Side-chain changes in a nanobody against a Shewanella protein

The nanobody covers a mostly helical surface of a Shewanella protein annotated as a lambda phage pyridoxal phosphate dependent enzyme, possibly one domain of it. Two helical stretches and the loop between them present lysines and glutamates alongside alanine, leucine and isoleucine. All structures and effects on binding here come from computation, not measurement.

Target sequence: MNKILMSVTNPNGFKLELLLKQLQEEVAEKTARVAHDKSELAEKVKSNNLQIIKLLSEAEALQVESFKLMAAKAPDTGPLGYPRIGK

Starting nanobody: QVQLQESGGGLVQAGGSLRLSCAASGTIDLILTMGWYRQAPGKEREFVATIYLSGIAEYADSVKGRFTISRDNAKNTVYLQMNSLKPEDTAVYYCAVKAFTLSDPYGLRRYWGQGTQVTVSS

Here is the predicted structure of the unmutated complex.
């Protein structure tokens, strides 16, 4: 199976922050399909899905912050333009 | 069940500034995105700016560097600071939010404000 994320070996893959954003939308849409179901099990699943969306948004923010920090420290010299960590 | 209250529009001379506000209220479990669109007479509604739950913002090319979007999650409010205004910025500006409410049978929906007029004179 091919990798999903953009990298040197998968240059046409998804940028992590964009994938995380898309997942927030899809989990919200999935949760909306069962919004009417008031069973105890369904309410627990919906609650978990809301938490999943919040966690995905935090992950998105961290990825963007990492790119900003790397860009400020050292201009990218790699073939894909990603910031580099370390020397 | 989500209501949007817009404010801050008006008439301003070119080069001036305005700050738009939009407060979302009602039964809201999550606001995924908040943003602004605009529509000039005889034109289609166009994207201006959006801010995500993460705090990351995106802008239309025509407003980058001049407009700044921000959100206050405690107040469920989005702001648009518009600087260096030009006559081509003249439009009705609409607040838009994509919000999820567990009590709403449709769940995740986009809600629109009534619009506020921004007029930039030369």
């Amino acid at each position: 199976m091919n990798k999903i994320l953009m990298s040197v070996t998968n240059p046409n893959g998804f940028k992590l922050e964009l994938l995380l954003k898309q997942l927030q939308e899809e989990v919200a849409e999935k949760t909306a399909r069962v919004a009417h179901d008031k069973s105890e099990l369904a309410e627990k699943v919906k609650s978990n899905n809301l938490q999943i969306i919040k966690l995905l948004s935090e992950a998105e923010a961290l990825q963007v912050e990492s790119f900003k920090l790397m860009a400020a420290k050292a201009p990218d010299t790699g073939p894909l333009g990603y910031p580099r960590i370390g020397k | 069940q989500v209501q949007l209250q817009e404010s801050g529009g008006g008439l301003v001379q070119a080069g001036g500034s305005l700050r738009l506000s939009c407060a979302a209220s009602g039964t809201i479990d999550l606001i995924l995105t908040m943003g602004w669109y605009r529509q000039a007479p005889g034109k289609e509604r166009e994207f201006v700016a959006t801010i995500y739950l993460s705090g990351i913002a995106e802008y239309a090319d025509s407003v980058k560097g001049r407009f700044t979007i921000s959100r206050d999650n405690a107040k469920n409010t989005v702001y648009l600071q518009m600087n260096s205004l030009k006559p081509e910025d003249t439009a009705v500006y609409y607040c838009a939010v994509k919000a999820f409410t567990l009590s709403d049978p449709y769940g995740l929906r986009r809600y629109w404000g009534q619009g506020t007029q921004v007029t930039v004179s030369s």

Numbering is sequential along each chain, without an antibody scheme. Every change is in the nanobody, and each candidate is compared with the baseline, the best design up to that point.

1. I56W+E58W alters CDR2, where I56 packs against target E60 and V64, and E58 forms a salt bridge with target K21. The pair is predicted to weaken binding, and no reliable pose emerges. Lost charge pairing or the bulk of two tryptophans could be responsible.

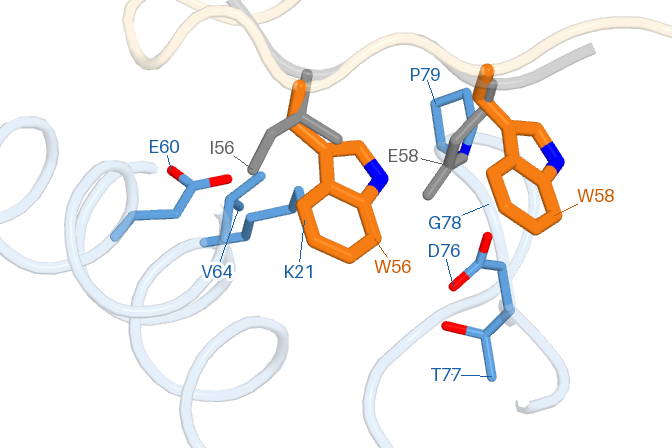
I56W+E58W near target K21, E60 and V64, with old side chains gray, new ones orange and target residues blue. Here and below, any dashes link polar atoms that lie close in one sampled model; the text follows the consensus of the predictions, so the two can differ.

2. F100K replaces a CDR3 ring that rests on target T31, A32 and L50. The candidate scores below the baseline and cannot be placed with confidence. This largely nonpolar patch probably offers little to compensate for burying a charge.

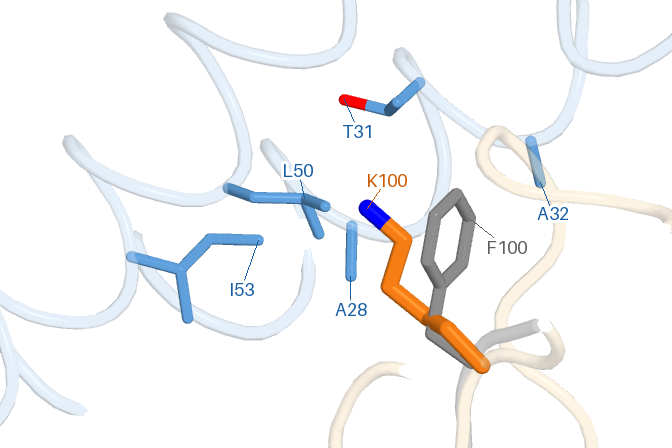
F100K, overlaid on the baseline pose, near target T31, A32 and L50.

3. I56S+F100P shrinks two side chains, one touching target E60 and V64, the other target T31, A32 and L50. The predicted effect is positive, and this becomes the baseline. S56 only grazes target K21, E60 and V64, while P100 keeps A32. Nanobody D29 gains a salt bridge to target K46 and L32 reaches target Q24, but L30 loses target K54 and L102 loses target K46 and L50. The benefit may lie in this rearrangement and cannot be assigned to either change.

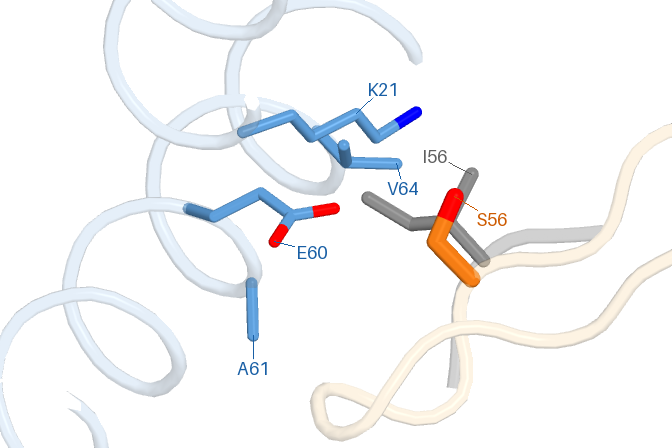
I56S with target K21, E60, A61 and V64.

4. P105T+L108F changes two CDR3 residues. P105 has no stable target contact, whereas L108 packs on target A28 and E29, with a backbone hydrogen bond to E29. A large predicted loss follows, with no dependable pose. Removing proline could loosen the loop, or the ring could fit poorly; this candidate cannot separate the two.

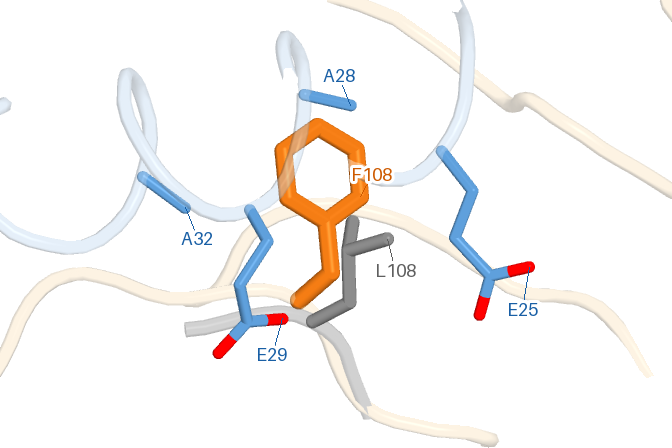
L108F, overlaid on the baseline pose, beside target E25, A28, E29 and A32.

5. Y52W+P100L enlarges a CDR2 residue lying against target K21 and a CDR3 residue touching target A32. Together they are predicted to improve binding, and both are kept along with S56. W52 spans target K21 and E25, and L100 covers target A28 and A32. Nanobody S56 now hydrogen-bonds to target K21, S54 trades packing on target S57 for a backbone hydrogen bond, and L102 reaches target T31, although D29 loses its salt bridge. Broader nonpolar coverage plausibly helps, but neither change is tested alone.

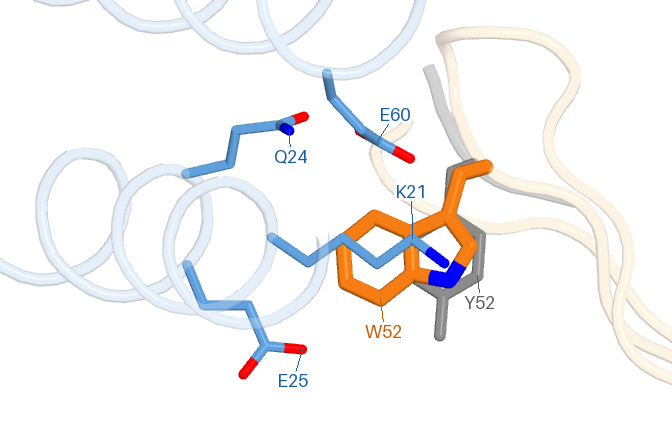
Y52W with target K21, Q24, E25 and E60.

6. S103D adds a negative charge at a CDR3 position with no persistent target contact. Predicted binding is essentially unchanged, so the baseline stands. D103 merely brushes target K38, probably too loosely for the opposite charges to matter.

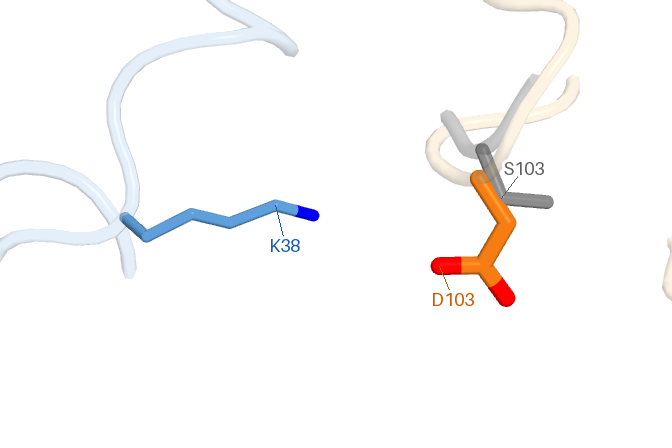
S103D beside target K38.

7. G107F puts a ring on a CDR3 glycine that lightly touches target A32. The change is predicted to impair binding. F107 makes no more contact than glycine, and nanobody L102 gains a backbone hydrogen bond to target K38. These contacts do not explain the loss, which may reflect the loop's need for glycine's conformational freedom.

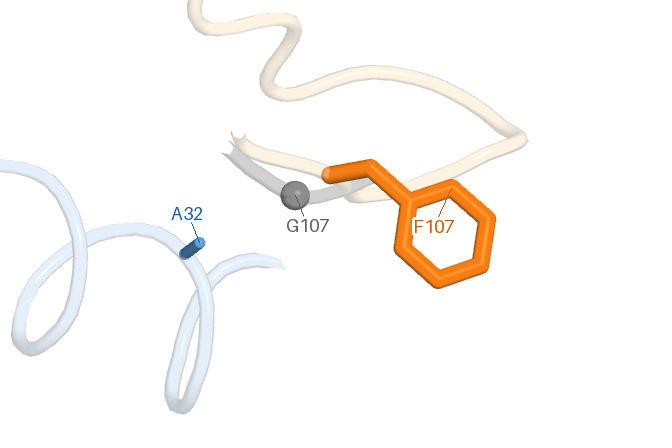
G107F beside target A32.

8. L53F+K98P replaces CDR2 L53, which packs on target S57, and CDR3 K98, which forms a salt bridge with target E25. The candidate scores far below the baseline, and its pose is uncertain. Proline removes the charge pair and may distort the base of CDR3, though the larger ring at 53 could also contribute.

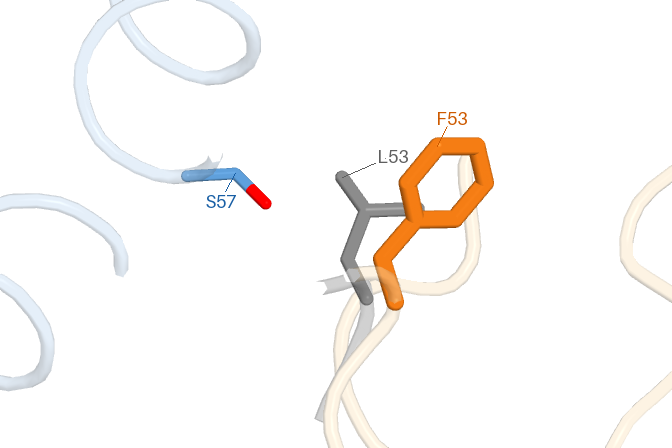
L53F, overlaid on the baseline pose, beside target S57.

9. L100S puts a small polar residue where leucine covers target A28 and A32. This is predicted to weaken binding sharply, and no credible pose results. Serine probably leaves the alanine patch poorly covered.

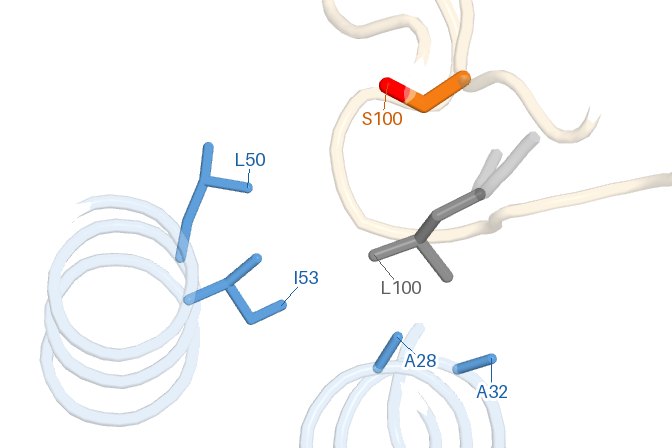
L100S near target A28, A32, L50 and I53.

10. L100D places a carboxylate at the same site over target A28 and A32. The predicted effect is strongly negative, again without a trustworthy pose. Aspartate resembles leucine in its branching, so the cost of stripping water from a charge is a likely cause.

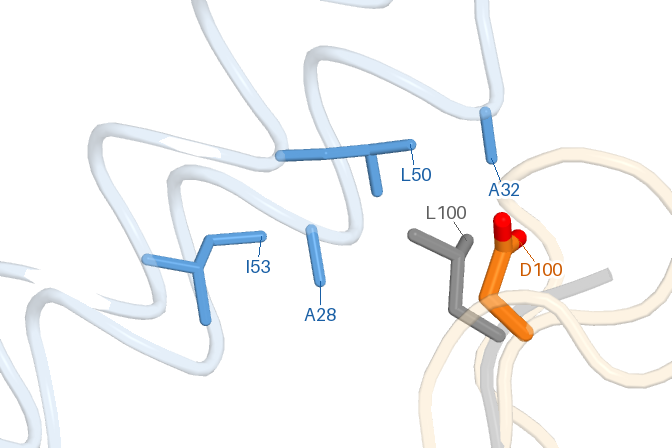
L100D, overlaid on the baseline pose, near target A28, A32, L50 and I53.

11. W52Y+L100Q replaces the tryptophan on target K21 and E25 and the leucine on target A28 and A32. The result is a large predicted loss. Y52 retains only K21, while Q100 packs on A28 and hydrogen-bonds to its backbone. Nanobody S56 gains a hydrogen bond to target E60, but Y106 loses target A35 and H36. The new polar bonds apparently cannot replace the lost packing, although the two changes' shares are unknown.

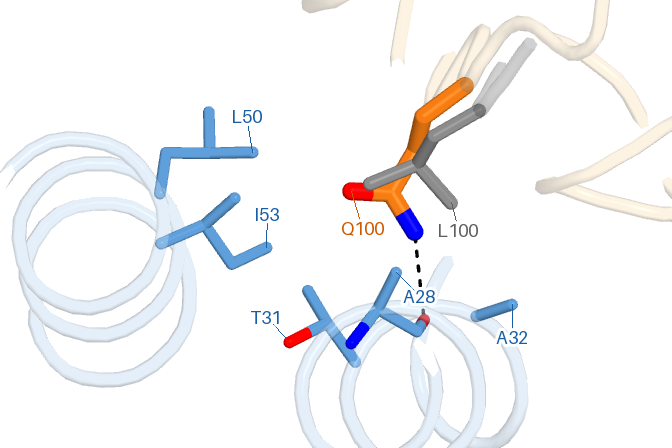
L100Q with target A28, T31, A32, L50 and I53.

12. L108F alone replaces a leucine that now lies on target E25, A28 and E29. It is predicted to strengthen binding and joins the baseline. F108 keeps the same partners, while nanobody L100 adds target T31 and L102 gains a backbone hydrogen bond to target K38. The ring may cover the alanine and the glutamates' aliphatic stems more fully. This points to P105T as the likelier liability in candidate 4, although the baseline there was different.

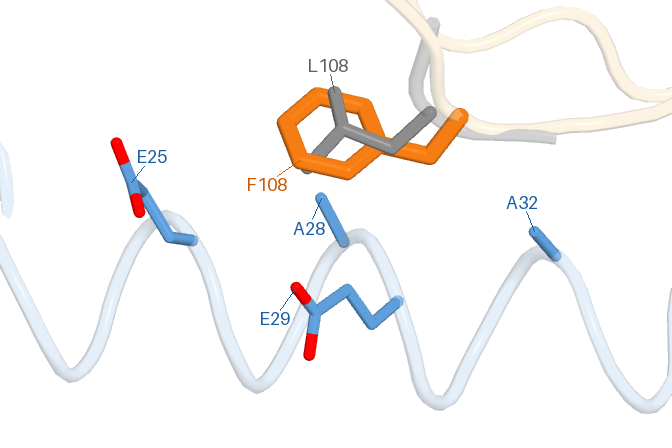
L108F with target E25, A28, E29 and A32.

13. L32G+S56P removes a CDR1 side chain that packs on target Q24 and E25, and a CDR2 hydroxyl that hydrogen-bonds to target K21. The pair is predicted to impair binding severely, leaving no well-defined pose. Both changes remove contacts and alter backbone flexibility, so either could be responsible.

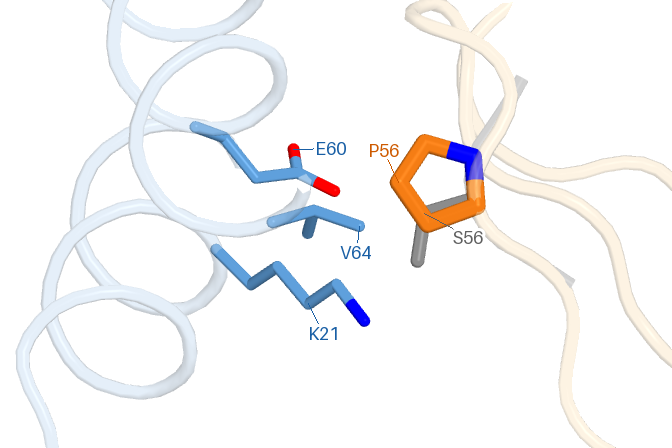
S56P, overlaid on the baseline pose, near target K21, E60 and V64.

14. L102R changes a CDR3 leucine that packs on target T31, A35 and L50 and makes a backbone hydrogen bond to target K38. It scores well below the baseline, a large predicted loss. R102 exchanges those contacts for a salt bridge with target E43, while nanobody Y106 loses target A35 and F108 loses target E25. The charge pair seems a poor substitute for packing that supports the whole loop.

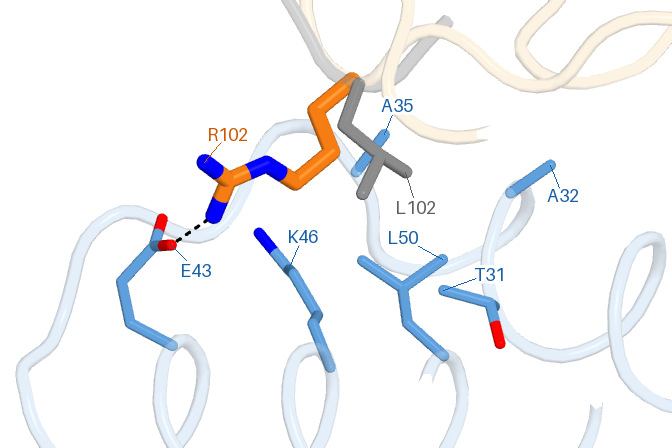
L102R with target T31, A35, E43 and L50.

15. L30P+L32I alters two CDR1 leucines, L30 on target I53 and K54 and L32 on target Q24 and E25. The predicted effect is negative. P30 only skims target L50 and I53, and I32 makes faint contact with target Q24, E25, A28 and I53. Both remain nonpolar, suggesting that reach and shape matter here too.

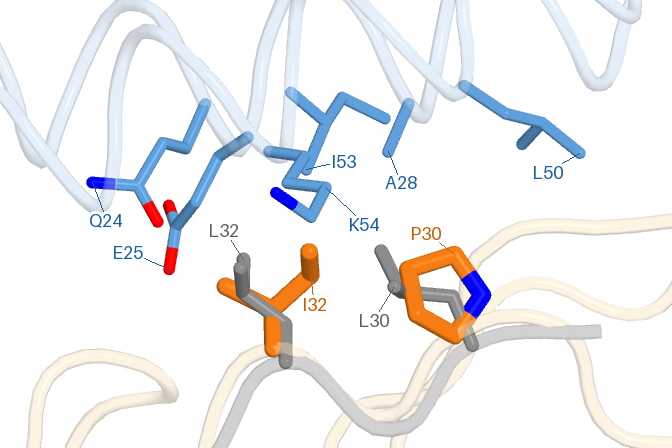
L30P+L32I with target Q24, E25, L50, I53 and K54.

16. D29T+L100P replaces CDR1 D29, which rests on target L50, and L100, which covers target A28, T31 and A32. Binding is predicted to weaken greatly. The pose shifts, and neither new residue holds a lasting contact. Nanobody L102 loses target T31, K38 and L50, while Y106 moves onto target T31 and K46, and S56 hydrogen-bonds to target E60. Proline at 100 was tolerated in candidate 3, so its cost may depend on its neighbors, and D29T may also contribute.

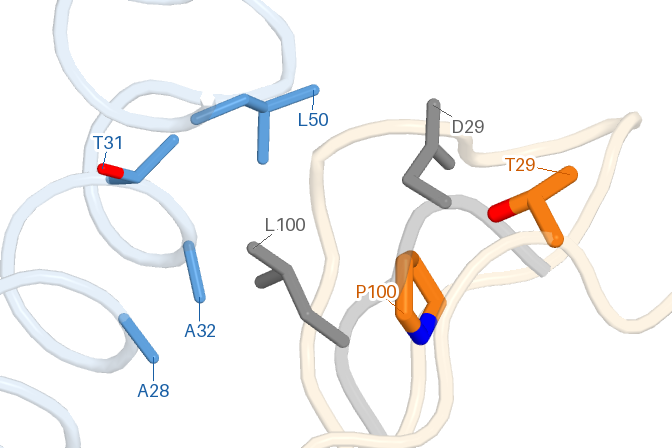
D29T+L100P with target A28, T31, A32 and L50.

The best design is candidate 12, which carries Y52W+I56S+F100L+L108F relative to the start. It is predicted to bind far better than the starting nanobody, with moderate confidence in its modelled interface.

Final nanobody: QVQLQESGGGLVQAGGSLRLSCAASGTIDLILTMGWYRQAPGKEREFVATIWLSGSAEYADSVKGRFTISRDNAKNTVYLQMNSLKPEDTAVYYCAVKALTLSDPYGFRRYWGQGTQVTVSS

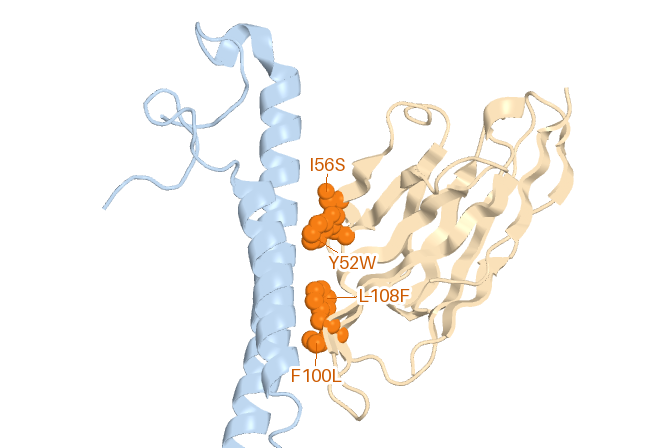
The final complex, with the target pale blue, the nanobody pale orange and side chains that differ from the start as orange spheres.

The predictions favor nonpolar CDR3 side chains over target A28, T31, A32, A35 and L50. Leucine suits nanobody positions 100 and 102, the clearest determinants, and phenylalanine suits 108, beside target E25 and E29. Around target K21 and E25, the favored design combines a broad aromatic W52, a small hydrogen-bonding S56 and salt bridges from E58 and K98. It also keeps CDR1 L30 and L32 against the two helices. Support for these surrounding positions is less direct, since they were changed only in pairs.

The predictions argue against polar or charged residues at nanobody position 100, arginine at 102 and a bulky replacement for G107, and more tentatively against replacing P105. On this surface, a new hydrogen bond or salt bridge is not expected to repay the loss of close nonpolar packing.